# Editing a nanobody against Escherichia coli PqiC

The target, the intermembrane transport lipoprotein PqiC: CSSGEINKNYYQLPVVQSGTQSTASQGNRLLWVEQVTVPDYLAGNGVVYQTSDVKYVIANNNLWASPLDQQLRNTLVANLSTQLPGWVVASQPLGSAQDTLNVTVTEFNGRYDGKVIVSGEWLLNHQGQLIKRPFRLEGVQTQDGYDEMVKVLAGVWSQEAASIAQEIKRLP

The starting nanobody: EVQLVESGGGLVQPGGSLRLSCAASGFTLSEYHMSWVRQAPGKGLEWIGRIATDGYILYNPSLKSLVTISRDNSKNTLYLQMNSLRAEDTATYYCARQYPEGPSFFLSGLDYWGQGTTVTVSS

Backbone model:
Amino acid sequence: CSSGEINKNYYQLPVVQSGTQSTASQGNRLLWVEQVTVPDYLAGNGVVYQTSDVKYVIANNNLWASPLDQQLRNTLVANLSTQLPGWVVASQPLGSAQDTLNVTVTEFNGRYDGKVIVSGEWLLNHQGQLIKRPFRLEGVQTQDGYDEMVKVLAGVWSQEAASIAQEIKRLP
Amino acid sequence: EVQLVESGGGLVQPGGSLRLSCAASGFTLSEYHMSWVRQAPGKGLEWIGRIATDGYILYNPSLKSLVTISRDNSKNTLYLQMNSLRAEDTATYYCARQYPEGPSFFLSGLDYWGQGTTVTVSS
């Protein structure tokens, strides 16, 4: 007999670039992306899909290749780095003059209505000033499957990164 | 055993209306997403729409104005109402069961199909 291997798929969020990109990661403005947190239902290994208004499936065979909170943090750092010229953006502390960003994700899943949802709030400490913004973004899945769902989720997450970057650019 | 039997096809004049039925047996219809799919002669499959377990309906945007999907859970029966029929709507129409636990909205994930019922729109 064949080994009977379970066919599992492992997903890594791609970094989805939008708009003008900057390769410069130098400057005197510092941003520490301190934490991206997810709720318990997103913290497991399985990709989450909403099957009805109140029911969710945590997939057994479609898994995050690494913890979702780490992937969200890493992709956020990458996206903010390219969109904030003159800033040094990192996942570790940078020094006493740094700004800090904390993001709480509440939804990061596909839905039975053909959409994906990315929601939460972020909190920026800018030189002692606290700035808090909620977000709730949707994307449309135009092809079947978890591959497409993950790609659309990554695109929507990139849109949120761009929104955060725009807010940061407006700071004095 | 799972069975899906379509009925209600036939010859209809352009501009006419038709209601197709899909009788399900061997499972409870409302526990699955259910889709209508059609295939015109010599063409590929075209997804028409899907009713979810909770009654939410997703339609093919190009067909949304022409069709209405409904179900009667007490009769375990799915319906497709078609209006203002045109010659290009001539096709074999299938109902199919969709597994509800993954992101399958269109043609993938359909595990059981009916035999189809033929609709011919001709003057």

Numbering runs sequentially along each chain, without an antibody scheme. Residues are the binder's unless marked as the target's.

The binder's CDR2 meets the target loop carrying Tyr112 and Asp113. CDR3 lies against target Tyr49, on a strand, and the target stretch from Gln141 to helical Tyr146, where its backbone hydrogen-bonds to target Asp144. All structures and effects on binding here are computed, not measured.

## p.Ala52Asn/p.Gly102Ser/p.Pro103Gln

Ala52 in CDR2 rests on target Tyr112. In CDR3, the Gly102 backbone hydrogen-bonds to target Tyr49, and Pro103 nestles among target Tyr49, Gly145, Tyr146 and Met149. Predicted binding deteriorates sharply, so the starting design remains the current lead. No reliable pose emerges; the larger polar side chains may not fit these close contacts.

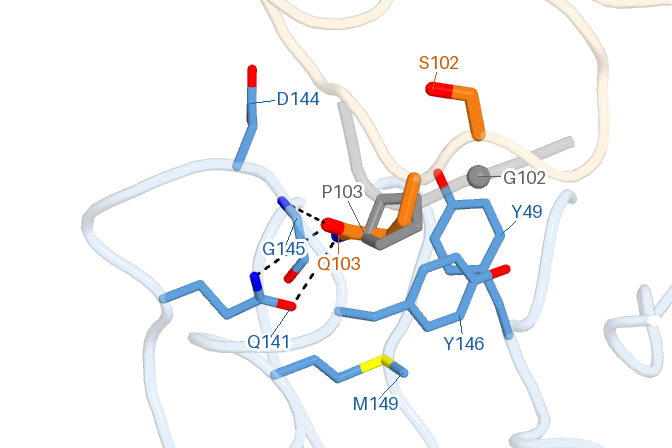
Edits p.Gly102Ser/p.Pro103Gln, with old side chains gray, new ones orange, and target residues including Tyr49 and Tyr146 blue. The close-ups each come from a single predicted structure, whose polar contacts are dashed; the description keeps to bonds found in a majority of the models.

## p.Asp54Asn/p.Phe105Ser

Asp54 in CDR2 hydrogen-bonds to target Tyr112, near target Asp53. Phe105 in CDR3 contacts target Tyr49, Arg111, Tyr112, Gly114 and Gln141. The predicted outcome is a large loss. The binder cannot be placed with confidence, plausibly because serine leaves the ring's space empty.

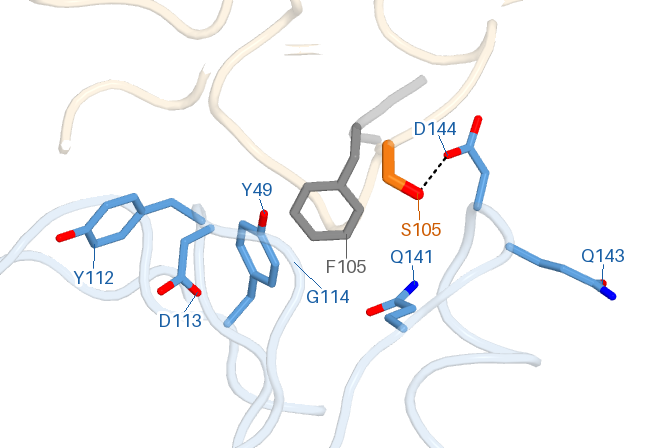
Edit p.Phe105Ser with target Tyr49, Tyr112, Gly114 and Gln141.

## p.Asp54Gly/p.Leu58Val/p.Phe106Tyr

Asp54 leans on target Tyr112, Leu58 in CDR2 grazes target Asp113, and Phe106 in CDR3 covers target Thr142 to Asp144. In the prediction, this variant looks like a wash and is not kept. Tyr106 hydrogen-bonds to the target Gln141 backbone and Val58 meets target Asp113. Gly54 loses contact, however, and Leu107 and Ser108 give up hydrogen bonds to target Asp144, so gains and losses may cancel.

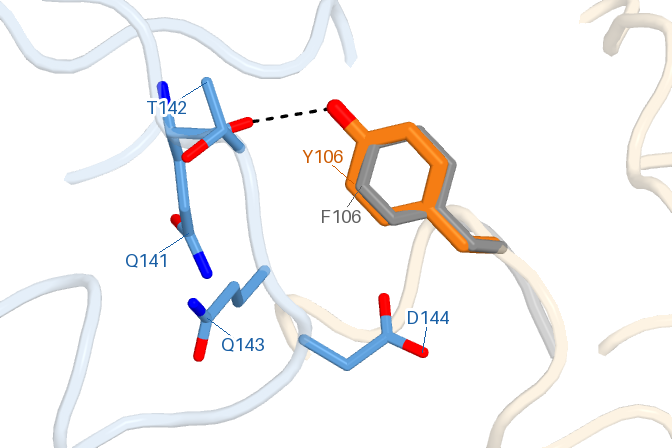
Edit p.Phe106Tyr with target Gln141 to Asp144.

## p.His33Phe/p.Asp54Asn

His33 in CDR1 only brushes target Thr51, while Asp54 sits near the like charge of target Asp53. Predicted binding rises, and this variant becomes the current lead. Phe33 packs against target Thr51, and Asn54 hydrogen-bonds to target Asp53 and Tyr112. Closer packing, relief of repulsion, or both could be responsible.

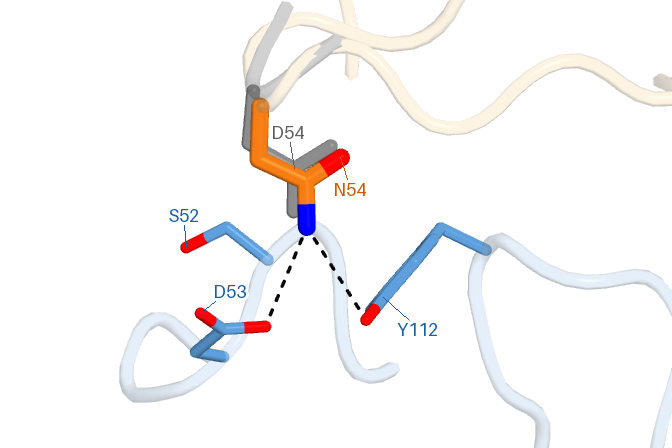
Edit p.Asp54Asn with target Ser52, Asp53 and Tyr112.

## p.Phe33Tyr/p.Gly102Met

Phe33 rests on target Thr51, and Gly102 now skims target Tyr49 and Tyr146. Predicted affinity is lower than the current lead's. Tyr33 trades packing for a hydrogen bond to the target Thr51 backbone, which may not repay desolvating its hydroxyl. Met102 adds bulk but little contact.

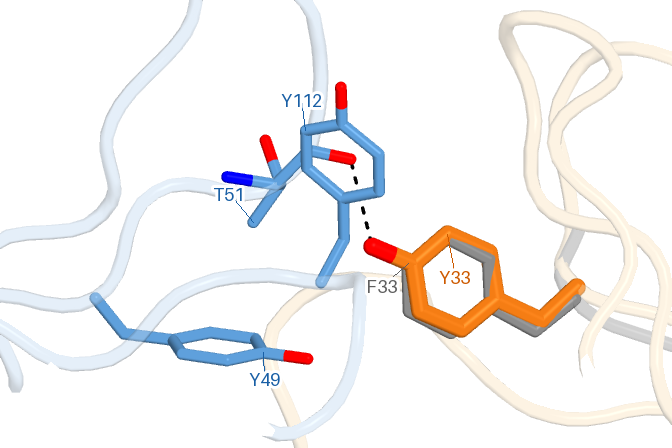
Edit p.Phe33Tyr with target Tyr49, Thr51 and Tyr112.

## p.Tyr56His/p.Gly102Ser/p.Ser104Gly

Tyr56 in CDR2 lies against target Tyr112 and Asp113. In CDR3, Gly102 skims target Tyr49 and Tyr146, and Ser104 grazes target Asp144. Computed affinity holds steady, and the current lead stays. His56 keeps the same partners, suggesting a smaller ring suffices. The pose shifts: the Gly104 backbone hydrogen-bonds to target Tyr49, while Asn54 loses its hydrogen bonds.

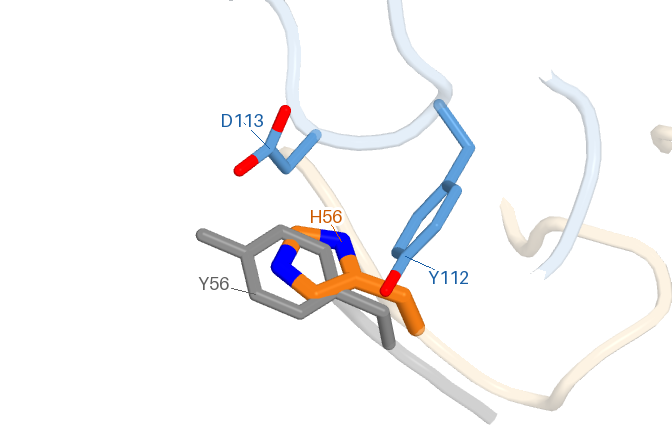
Edit p.Tyr56His with target Tyr112 and Asp113.

## p.Asn54Leu/p.Phe105Leu/p.Phe106Leu

Asn54 hydrogen-bonds to target Asp53 and Tyr112, while the two phenylalanines span target Tyr49, Tyr112, Gly114 and Gln141 to Asp144. Modelled binding deteriorates greatly. Leucine cannot replace asparagine's side-chain hydrogen bonds, but without a dependable pose the blame cannot be divided.

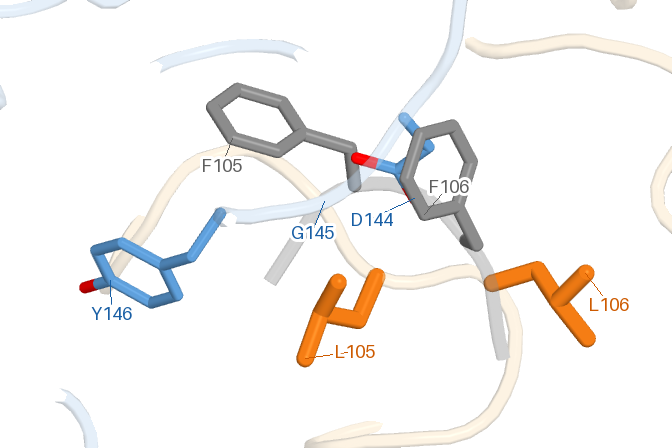
Edits p.Phe105Leu/p.Phe106Leu with target Asp144 to Tyr146, the old binder overlaid on the new pose.

## p.Gly102Ser/p.Ser104Gly/p.Ser108Thr

Gly102 and Ser104 touch the target lightly, whereas Ser108 in CDR3 both hydrogen-bonds to and packs against target Asp144. The computed outcome is a loss. Thr108 keeps only the backbone bond, and Pro103 leaves target Gly145, although Ser102 and Gly104 gain hydrogen bonds to target Ser2 and Tyr49, respectively. Threonine's extra methyl may disturb the fit around the aspartate.

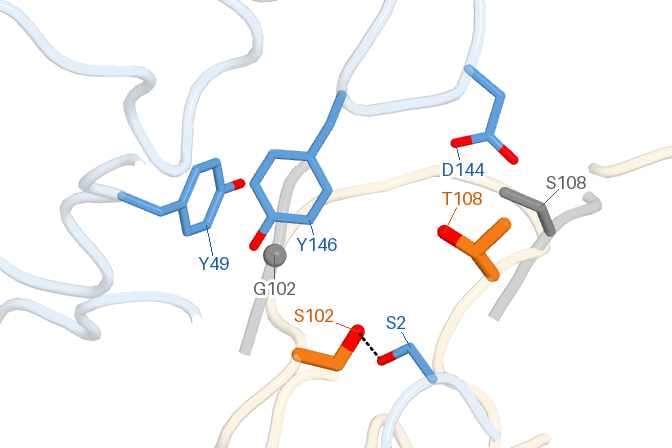
Edits p.Gly102Ser/p.Ser108Thr with target Ser2, Tyr49, Asp144 and Tyr146.

## p.Phe33His/p.Ile57Thr/p.Phe105Leu

Phe33 contacts target Thr51, Ile57 in CDR2 has no lasting partner, and Phe105 reaches target Tyr49, Tyr112, Gly114 and Gln141. As modelled, this variant looks like a probable step backward. His33 makes only faint contact and Leu105 misses both target tyrosines, suggesting lost packing.

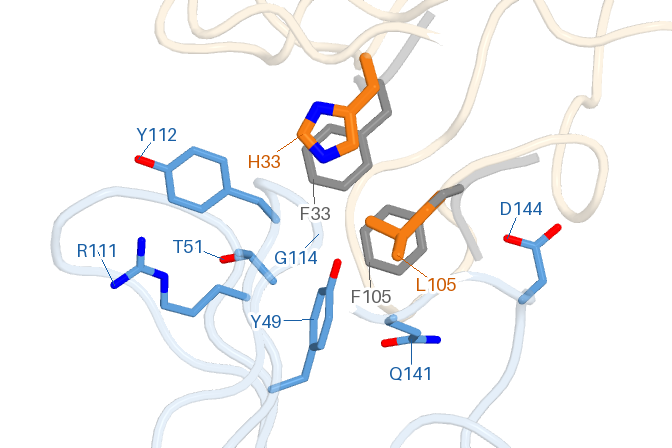
Edits p.Phe33His/p.Phe105Leu with target Tyr49, Thr51, Tyr112 and Gln141.

## p.Glu101Asn/p.Gly102Thr

In CDR3, the Glu101 backbone hydrogen-bonds to target Tyr146, which Gly102 skims. Predicted binding stays level, and neither edit is kept. Asn101 makes only glancing contacts and Phe33 loses its packing with target Thr51, perhaps offset by a Thr102 backbone bond to target Tyr49.

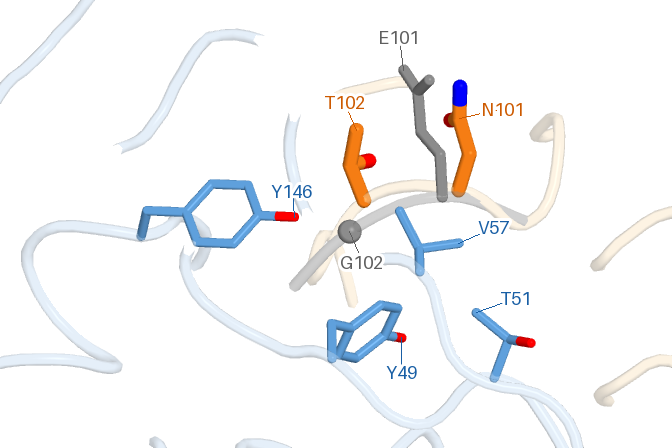
Edits p.Glu101Asn/p.Gly102Thr with target Tyr49, Val57 and Tyr146.

## p.Ala52Leu/p.Leu58Arg

Ala52 and Leu58 lightly touch target Tyr112 and Asp113, respectively. Expected affinity is far lower than the current lead's. No trustworthy pose is available to explain this, though CDR2 may lack room for the added bulk.

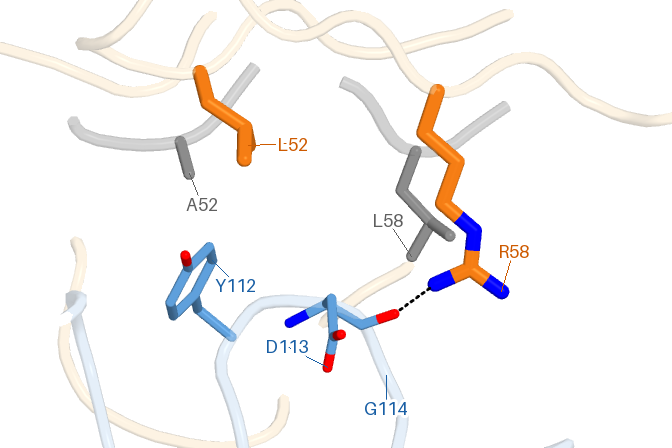
Edits p.Ala52Leu/p.Leu58Arg with target Tyr112 to Gly114.

## p.Arg50Leu/p.Thr53His/p.Pro103Leu

In CDR2, Arg50 hydrogen-bonds to the target Tyr112 backbone and Thr53 brushes target Thr51 and Ser52. Pro103 sits against target Tyr49 and Tyr146. Predicted affinity declines steeply, and the pose is uncertain. Losing arginine's hydrogen bond or proline's rigidity could contribute.

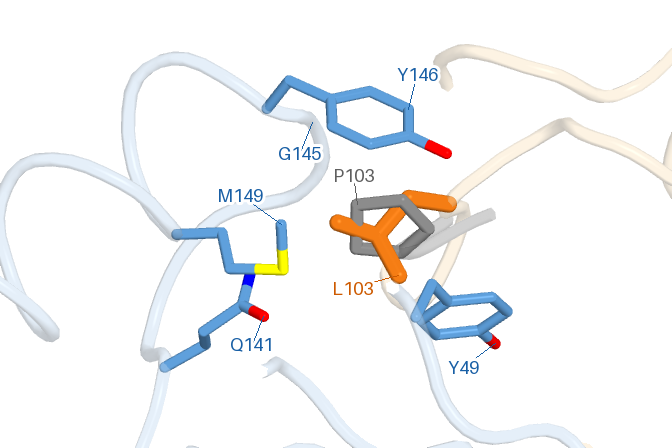
Edit p.Pro103Leu with target Tyr49, Gly145, Tyr146 and Met149.

## p.Gly102Ser/p.Phe105Ile/p.Phe106Gly

Gly102 skims target Tyr49 and Tyr146, Phe105 reaches target Tyr49, Tyr112, Gly114 and Gln141, and Phe106 covers target Thr142 to Asp144. Predicted binding improves, making this the current lead.

Ser102 packs against target Tyr146 and makes a backbone hydrogen bond to target Tyr49. Ile105 lies along target Gln141 to Gln143, and both it and Gly106 retain backbone bonds to target Asp144. Removing the ring at 106 may free that surface for isoleucine, but no edit is tested alone.

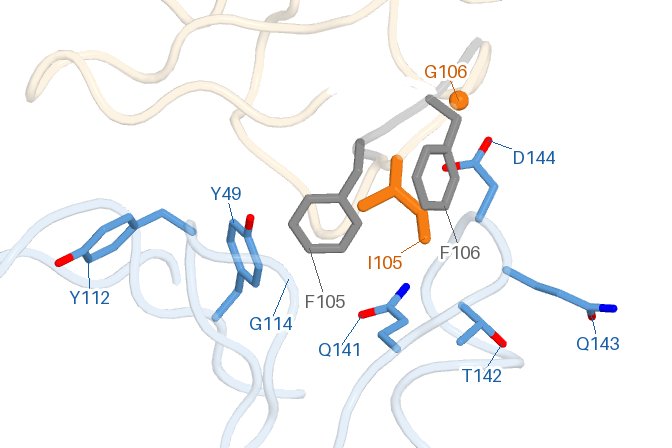
Edits p.Phe105Ile/p.Phe106Gly with target Tyr49, Tyr112 and Gln141 to Asp144.

## p.Arg50Val/p.Pro103Met

Arg50 now hydrogen-bonds to target Tyr49 and Tyr112, and the Pro103 backbone to target Gln141 and Gly145. The modelled outcome is a large loss. Val50 makes no lasting contact, while Met103 packs much as proline does but lacks those backbone bonds. Packing apparently cannot replace this polar network.

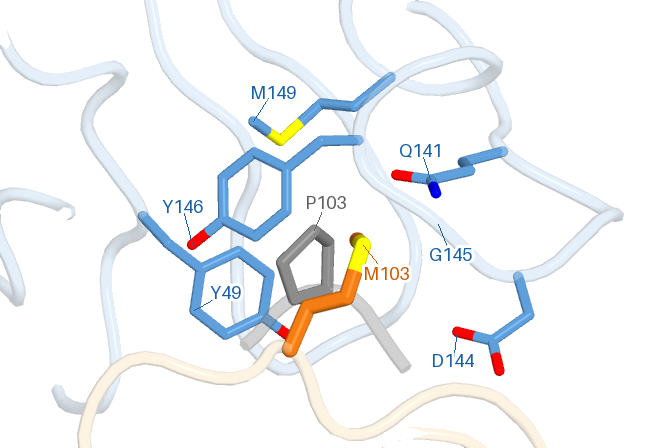
Edit p.Pro103Met with target Tyr49, Gln141, Gly145 and Tyr146.

## p.Leu29Phe/p.Ser104Gly

Leu29 in CDR1 has no persistent target contact, and Ser104 now hydrogen-bonds to target Asp144. In the prediction, this variant looks like a slight improvement, and it becomes the current lead. Neither new residue holds a contact, so any benefit is probably indirect. Phe33, Leu58 and Glu101 gain packing with target Tyr112, Gly114 and Ala59, respectively, while Ser102 loses its hold.

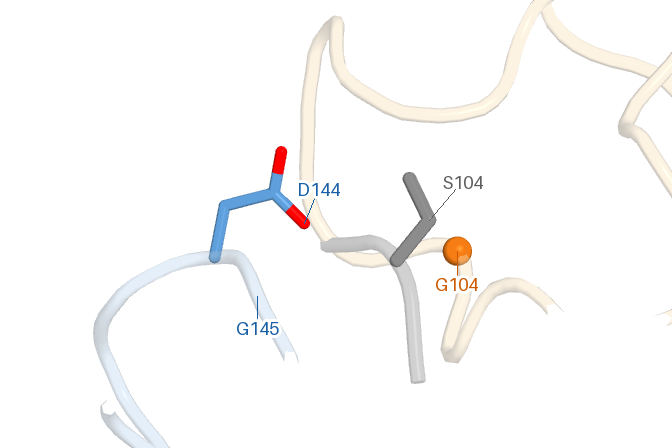
Edit p.Ser104Gly with target Asp144 and Gly145.

## p.Phe33His/p.Ile57Thr/p.Ile105Leu

Phe33 lies against target Tyr49, Thr51 and Tyr112, Ile57 has no stable partner, and Ile105 meets target Gln141. Predicted binding drops. Leu105 gains contact with target Gln143 and Asp144, but His33 scarcely reaches its partners, and Glu101 loses contacts with target Asn60. Weaker packing at 33 is a plausible contributor.

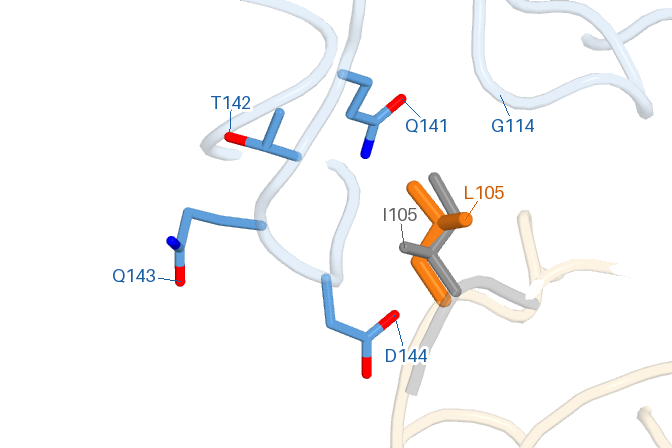
Edit p.Ile105Leu with target Gly114 and Gln141 to Asp144.

## The resulting design

The best design overall: EVQLVESGGGLVQPGGSLRLSCAASGFTFSEYFMSWVRQAPGKGLEWIGRIATNGYILYNPSLKSLVTISRDNSKNTLYLQMNSLRAEDTATYYCARQYPESPGIGLSGLDYWGQGTTVTVSS

It carries p.Leu29Phe/p.His33Phe/p.Asp54Asn/p.Gly102Ser/p.Ser104Gly/p.Phe105Ile/p.Phe106Gly. Its interface is confidently modelled, and its predicted binding is far better than the starting design's.

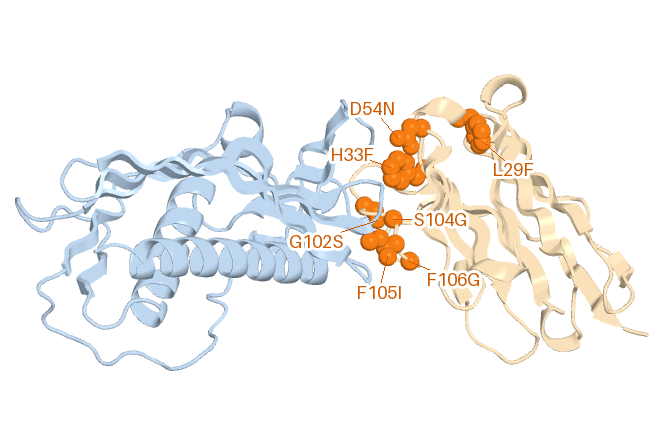
The final complex, with the target pale blue, the binder pale orange, and side chains that differ from the start as orange spheres.

## What PqiC wants from a binder

Because the edits come in groups, preferences at single positions are inferences. The predictions favor a nonpolar ring at 33, against target Tyr49, Thr51 and Tyr112, and neutral, polar asparagine at 54, near target Asp53. They favor keeping Arg50 to hydrogen-bond to both target tyrosines, with tyrosine or histidine at 56 beside target Tyr112 and Asp113.

In CDR3, they favor Pro103 against target Tyr49 and Tyr146, small residues on either side of it, and Ile105 paired with Gly106. The Leu107 backbone and Ser108 hold target Asp144, while Tyr99 and Glu101 supply hydrogen bonds around target Asn60 and Asn61.

The changes to avoid, seen only in variants with poorer predicted binding, include replacing Arg50 or Pro103, enlarging Ala52 or Ser108, swapping Phe33 for a more polar ring, and putting serine or leucine at 105.